Changing a nanobody against an actinomycete MerR-type helix-turn-helix domain

The surface covered here was a mostly helical face of an HTH merR-type domain-containing protein from Actinomycetes, with charged and hydrophobic side chains lying close together. The binder was a 121-residue nanobody, numbered sequentially along its chain rather than by an antibody scheme. All the complexes were computed models, and the outcomes drawn from them are predictions, with nothing measured.

Target sequence: MCGYVSGVPPKYVPTGEAAREIGVGRATLARWWSDGLVKPALVTAGGHARWDVDDLKRQLAERPRASGG

Starting nanobody: QVQLVETGGGLVQPGGSLRLSCAASGFTPGIVLMGWARQVPGKGLEWVSYILISGSAEYQDSVKGRFTISRDNAKSTVYLQMNSLKPEDTAVYYCATLSYDDAVNDLIASWGQGTQVTVSS

The predicted pose of the binder on its target:
């Protein structure tokens, strides 16, 4: 895979970019991960989260269903 | 506490259109997501569509291309435009929000009272 190949998107982005995509601060998303409210797609060997933004959106959308209904 | 008021339901013939509105008011310190779920008679609750604070919108496959979610930031209001309605869209439609309350470090759901949509000949 080449990082710029159109049509095969790199779906994993750093925490700051994922936060921006959903409209929150980076520190907020990092805290959500730390507290187990959301899960990144993977964590690098250096401990940096990488996010699938579509999956993150699904996790958020599922929380109202899980908690009340 | 977020307070949600839904309007716009009613009876419509197949192929018709309705526009649902949901106004959020009260204490709203961190709405992350707003959207619509529906309760089909005798069945469980299912997500229909949602929109994130960023403006990103998602749809259940069965409504994609027929329903459009939108948000009016100035009024803290979300809309669901429902076109090409089918009898299987008959349900109680609930507005829902997900908010982050940083005082308790948790994501909190809120629900409206529901509005009936009936699609029948």
């Amino acid at each position: 895979m080449c990082g710029y190949v159109s049509g095969v998107p790199p779906k994993y982005v750093p925490t700051g970019e994922a936060a921006r995509e959903i409209g929150v601060g980076r520190a907020t998303l990092a805290r959500w991960w730390s507290d187990g409210l959301v899960k990144p797609a993977l964590v690098t060997a250096g401990g940096h989260a990488r996010w699938d933004v579509d999956d993150l959106k699904r996790q958020l959308a599922e929380r109202p269903r899980a908690s009340g209904g | 506490q977020v307070q949600l008021v839904e309007t716009g339901g009613g009876l419509v013939q197949p192929g018709g259109s309705l526009r649902l509105s949901c106004a959020a008011s009260g204490f709203t310190p961190g709405i992350v997501l707003m959207g619509w779920a529906r309760q089909v008679p005798g069945k469980g609750l299912e997500w229909v569509s949602y929109i994130l604070i960023s403006g990103s919108a998602e749809y259940q496959d069965s409504v994609k291309g027929r329903f459009t979610i939108s948000r009016d930031n100035a009024k803290s209001t979300v809309y669901l435009q429902m076109n090409s309605l089918k009898p299987e869209d008959t349900a109680v439609y609930y507005c829902a929000t997900l908010s982050y309350d940083d005082a308790v470090n948790d994501l909190i759901a809120s629900w409206g009272q529901g509005t009936q949509v009936t699609v029948s000949s």

Each step was compared with the parent, meaning the best design up to that point. Changes always refer to the nanobody, which at the outset had no reliably modelled position on the target.

Step 1, I53K in CDR2, was predicted to be deleterious. It replaced a branched hydrophobic side chain with a long, positively charged one. Neither version docked convincingly, so there were no trustworthy contacts to explain the result.

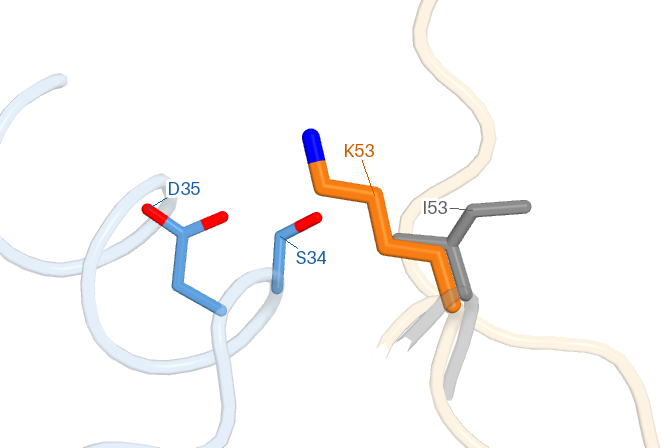
I53K near target Ser34 and Asp35, with the old binder laid onto the new pose and, as in all close-ups, the old side chain gray, the new one orange and target residues blue. Throughout, dashed lines are the polar contacts of just the one model drawn; the text goes by what most predictions agree on, which may be fewer bonds.

Step 2 combined L52F in CDR2 with T97P in CDR3 and came out behind in the prediction. Phenylalanine added an aromatic ring, while proline restricted the backbone at the base of CDR3. The placement remained uncertain, and the effects of the two could not be separated.

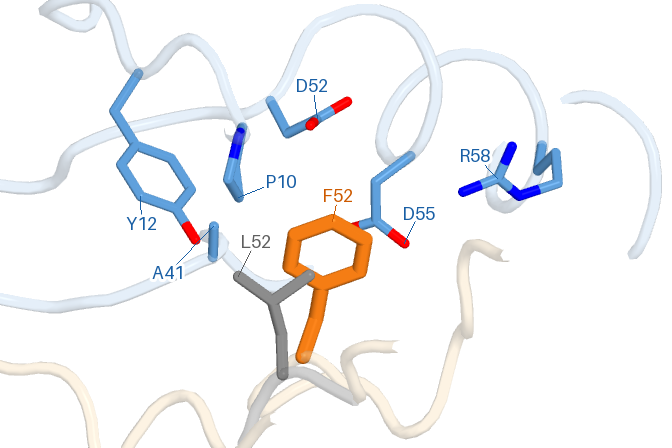
L52F with target Pro10, Tyr12, Ala41, Asp52, Asp55 and Arg58, the old binder laid onto the new pose.

In step 3, L98E in CDR3 was predicted to weaken binding. A carboxylate is much harder to bury than leucine, but without a settled complex there was no telling whether that mattered here.

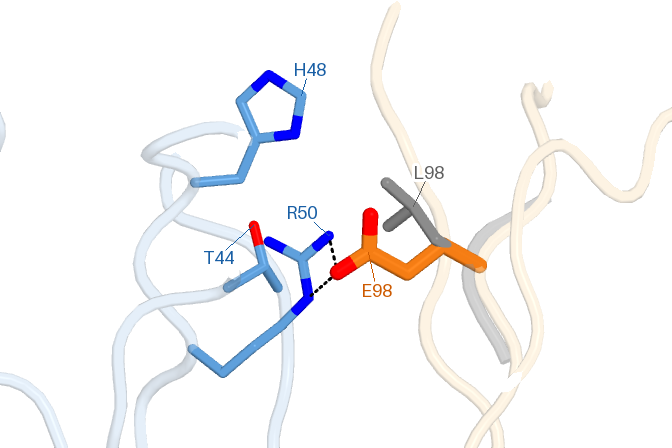
L98E with target Thr44, His48 and Arg50, the old binder laid onto the new pose.

Step 4 made L98H and N105L, both in CDR3, and the variant was predicted to bind more weakly. The pair made one position more polar and the other more hydrophobic, and no dependable interface emerged.

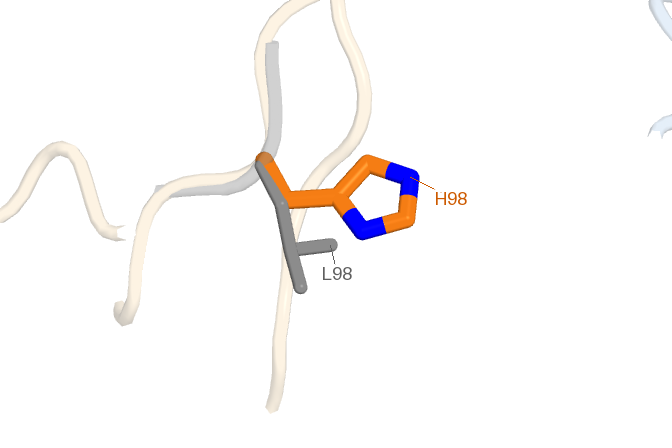
L98H, with no target residue close enough to draw.

Step 5, S54D with E58A, fell behind the parent in the prediction. In effect it moved a negative charge along CDR2, and the nanobody still found no definite site.

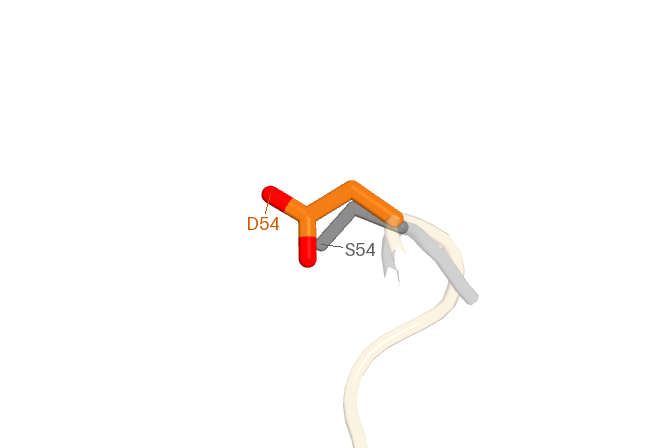
S54D, with no target residue within drawing range.

For step 6, S54L in CDR2 and Y100N in CDR3 were together predicted to be deleterious. A small hydroxyl side chain became a greasy one and an aromatic ring became a short amide, again with no reliable contacts to interpret.

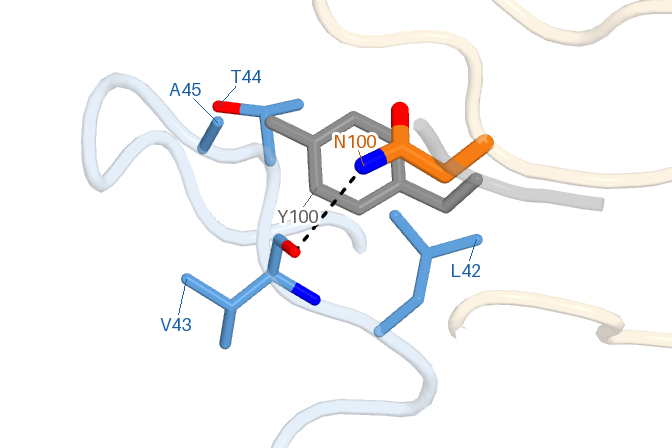
Y100N with target Leu42, Val43, Thr44 and Ala45, the old binder laid onto the new pose.

Step 7 paired N105D with L107Y and also came out behind in the prediction. CDR3 gained an acid and a phenolic ring, but the binding mode stayed unresolved.

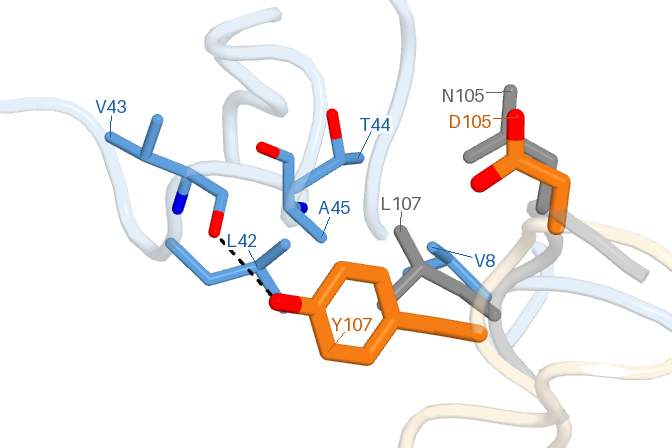
L107Y and N105D with target Val8, Leu42, Val43, Thr44 and Ala45, the old binder laid onto the new pose.

Step 8, T97S with Y100F, was predicted to bind more weakly. These conservative CDR3 changes removed a methyl and a hydroxyl respectively, and the model was too uncertain to say why that cost anything.

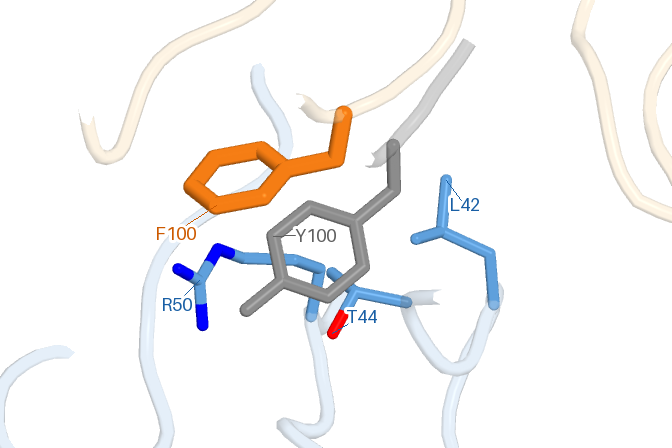
Y100F with target Leu42, Thr44 and Arg50, the old binder laid onto the new pose.

Step 9 tried N105D alone, which was predicted to be deleterious. Aspartate kept the shape of asparagine but added a charge and gave up the side chain's hydrogen bond donor. No credible pose linked that chemistry to the result.

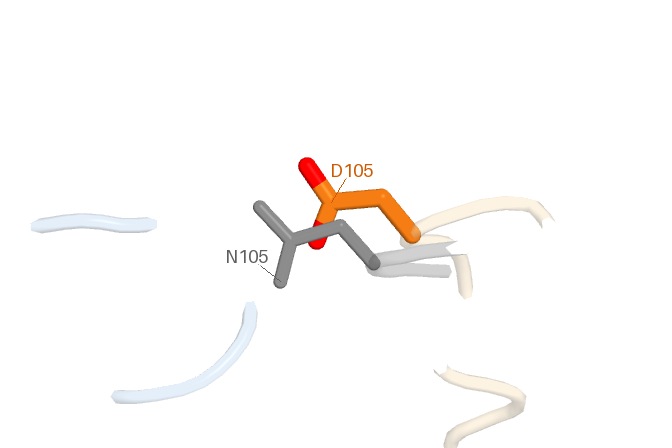
N105D, with no target residue near enough to show.

In step 10, T97R and L107A came out behind in the prediction. CDR3 gained a bulky cation and lost hydrophobic surface, with the docking still undecided. The starting sequence remained the parent.

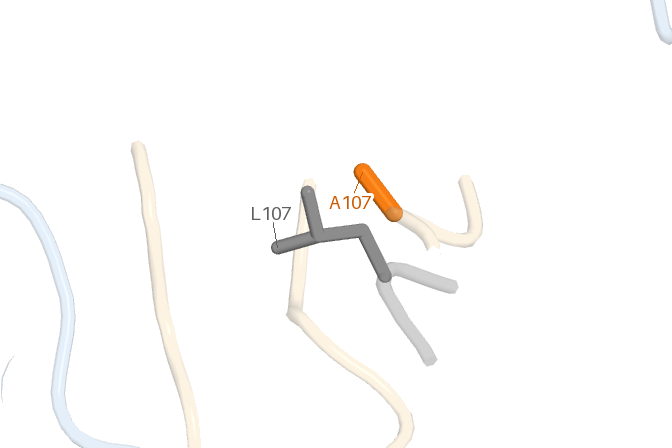
L107A, with no target residue close enough to draw.

Step 11 combined L52F in CDR2 with D102E in CDR3 and was predicted to be beneficial. The nanobody now took up a well-defined position. Its Phe52 rested against target Ile22, Lys57 and Leu60, where two aliphatic residues and the hydrocarbon stem of a lysine offered a suitable bed for a ring. Its Glu102 only grazed target Arg31.

Those contacts suggested that the phenylalanine mattered more, but neither change was tested alone. L52F had also been part of the losing pair in step 2, so its value may have depended on its partner, or T97P may have masked it. Both L52F and D102E were carried forward.

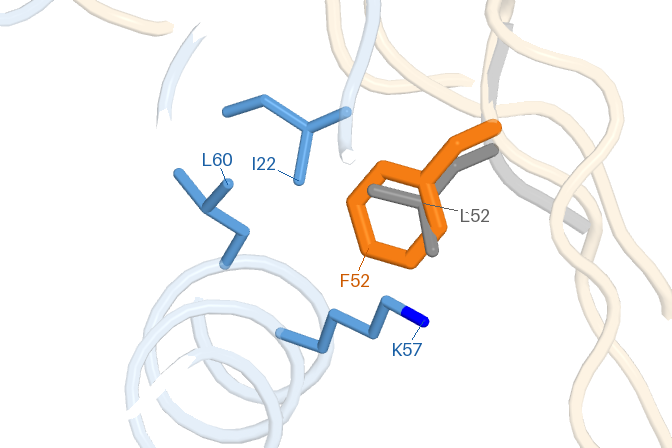
L52F with target Ile22, Lys57 and Leu60.

Step 12, L107F in CDR3, was predicted to bind more tightly and became the parent. The nanobody's Leu107 had already lain against target Trp32, Leu37 and Arg63. Phenylalanine kept those neighbours and also reached target Leu60, so the larger ring probably filled this hydrophobic patch more completely. Tyrosine here had been part of a loss in step 7, but that was alongside N105D and in a nanobody without a settled position, which made it a poor test of aromatics.

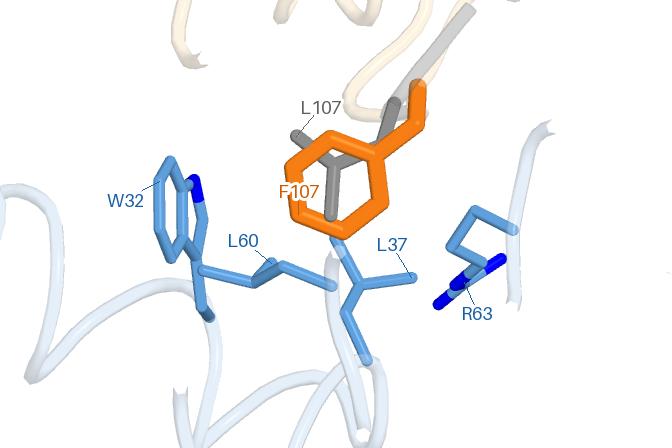
L107F with target Trp32, Leu37, Leu60 and Arg63.

Step 13 applied L98E to this parent and was predicted to be strongly deleterious. The nanobody's Leu98 had been nestled against target Leu60, Arg63 and Pro64, and with glutamate the complex could no longer be placed reliably. A nearby arginine might seem to invite an acid, but this spot apparently needed nonpolar packing, and the cost of stripping water from a carboxylate likely outweighed any attraction. Leu98 stayed.

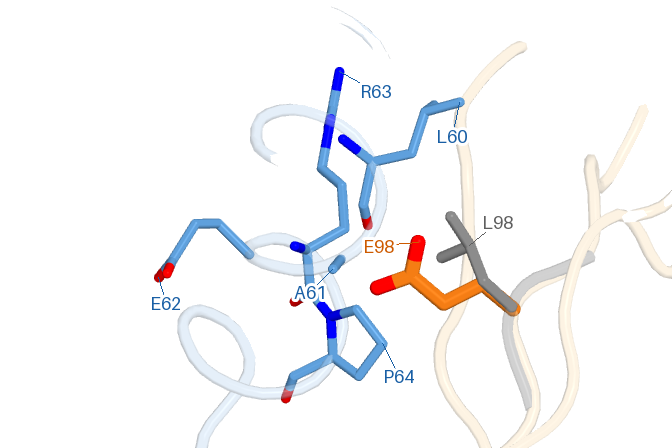
L98E with target Leu60, Ala61, Glu62, Arg63 and Pro64, the variant laid onto the earlier design's pose.

Step 14 made Y50W in CDR2 together with F107L and came out behind in the prediction. The nanobody's Tyr50 had touched target Ala61, and tryptophan extended that to Pro64, while leucine at 107 gave up target Leu60. The framework contacts shifted as well. Nanobody Trp47 lost its hydrogen bond to the backbone of target Ala61 and its packing on Pro64, and nanobody Leu45 gained a backbone hydrogen bond to target Arg65.

Undoing step 12 was a plausible cause of the loss, and the bulkier Trp50 may also have displaced Trp47 from the proline. Neither change was kept.

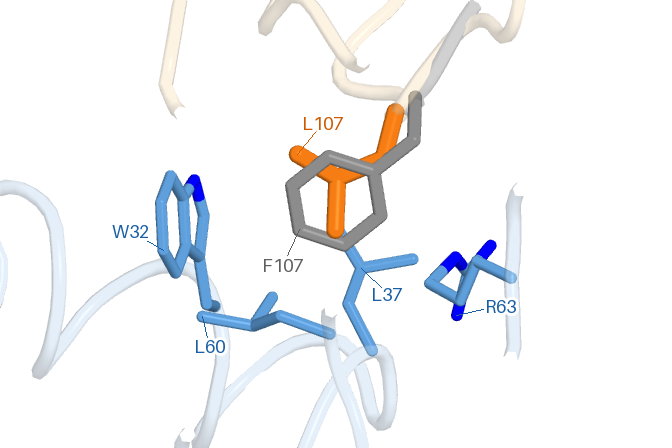
F107L with target Trp32, Leu37, Leu60 and Arg63.

In step 15, A109S near the end of CDR3 was predicted to be beneficial and was kept. Alanine and serine both sat against target Pro64, so the contacts did not explain the gain. The hydroxyl might have suited the local solvent exposure or loop shape, but that was only a guess.

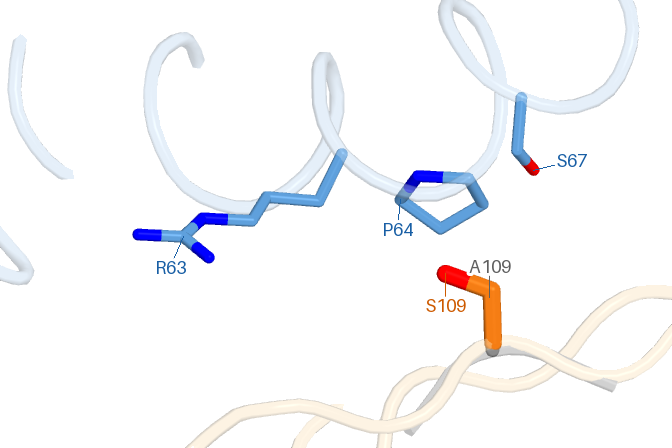
A109S with target Arg63, Pro64 and Ser67.

Step 16, E58P in CDR2 with D106E in CDR3, was predicted to bind much more weakly and was discarded. The nanobody's Glu58 had packed against target Lys57 and formed a salt bridge with it, while sitting near the like charge of target Asp54. Proline kept only the packing. Meanwhile, nanobody Asp106 had formed a salt bridge with target Arg63, whereas glutamate held no lasting contact with the target.

The extra methylene seemingly put the same charge in the wrong place, and proline may have strained the backbone. Either change, or both, could have produced the large drop.

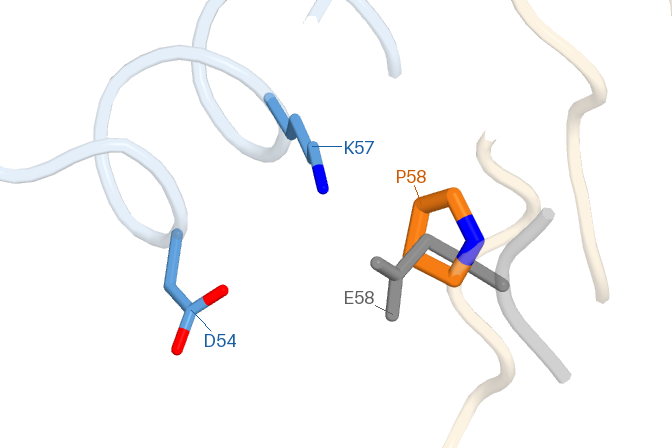
E58P with target Asp54 and Lys57.

Step 17 paired F52L with N105Y and came out far behind in the prediction, leaving the parent unchanged. Leucine at 52 still met target Ile22 and Lys57 but fell short of Leu60. The nanobody's Asn105 had leaned on target Asp35 and hydrogen bonded to it, while tyrosine lay against target Arg31 instead. The variant thus lost both hydrophobic reach and a well-matched polar contact, and their shares of the damage were unknown. As at position 107, leucine missed a Leu60 contact that phenylalanine made.

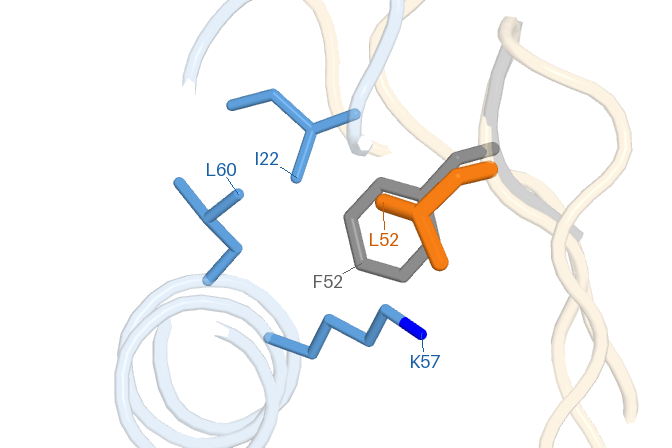
F52L with target Ile22, Lys57 and Leu60.

Step 18 changed adjacent CDR2 residues, A57T and E58L, and was predicted to bind more tightly, so both were kept. The nanobody's Ala57 had made no persistent contact, whereas Thr57 formed a backbone hydrogen bond with target Lys57. Leucine at 58 gave up the salt bridge to that lysine, removed the acid from beside target Asp54, and packed against target Lys57 and Arg58. In the framework, Trp47 gained packing and a hydrogen bond with target Glu62, while Trp111 lost its hydrogen bond to the backbone of target Pro64.

Relief of repulsion and packing along the stems of the basic side chains could have contributed, though the credit belonged to the pair. The salt bridge at 58 was dispensable in this setting, which pointed toward the proline itself or D106E as the trouble in step 16.

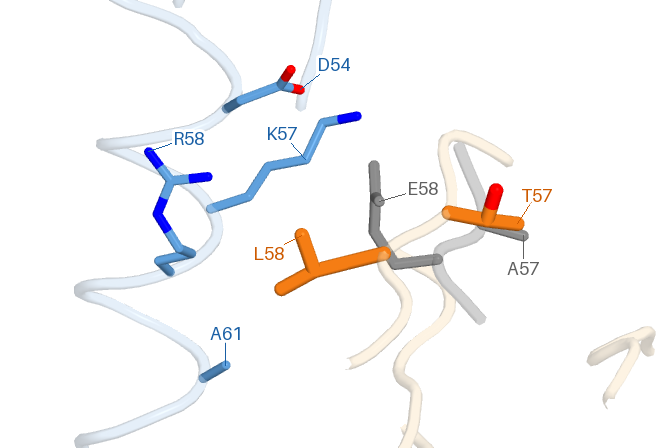
E58L and A57T with target Asp54, Lys57, Arg58 and Ala61.

That design was the best overall. It carried L52F, A57T, E58L, D102E, L107F and A109S, came out far ahead of the start in the prediction, and had a confidently modelled interface in which nanobody Glu102 now formed a salt bridge with target Arg31.

Final nanobody: QVQLVETGGGLVQPGGSLRLSCAASGFTPGIVLMGWARQVPGKGLEWVSYIFISGSTLYQDSVKGRFTISRDNAKSTVYLQMNSLKPEDTAVYYCATLSYDEAVNDFISSWGQGTQVTVSS

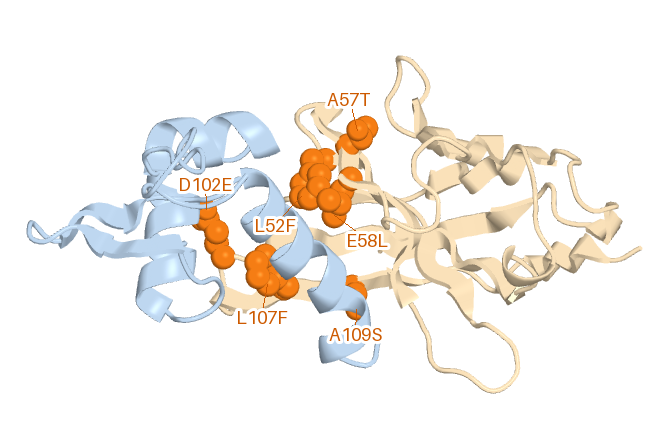
The whole final complex, with the target pale blue, the binder pale orange and side chains that differ from the start as orange spheres.

What the predictions favored on this target was hydrophobic coverage around its Leu60. The nanobody supplied this with Phe52, which also met target Ile22 and Lys57, Phe107, which also met Trp32, Leu37 and Arg63, and Leu98, which also met Arg63 and Pro64. Positions 107 and 98 had the clearest evidence, since each was changed alone. Nanobody Val32 and Tyr100 added packing on target Trp32, and Leu33 on Leu60, while Trp47, Tyr50 and Trp111 lined the target's stretch from Arg58 to Arg65.

Around that core, the predictions favored polar side chains of the right length: Asp106 for target Arg63, Asn105 for target Asp35 and Glu102 for target Arg31. They also preferred a serine at 109, and threonine with leucine at 57 and 58. The clearest thing to avoid was an acid at 98. Leucine in place of either phenylalanine, proline at 58, glutamate at 106 and tyrosine at 105 also looked unpromising, although most of those were judged only in pairs.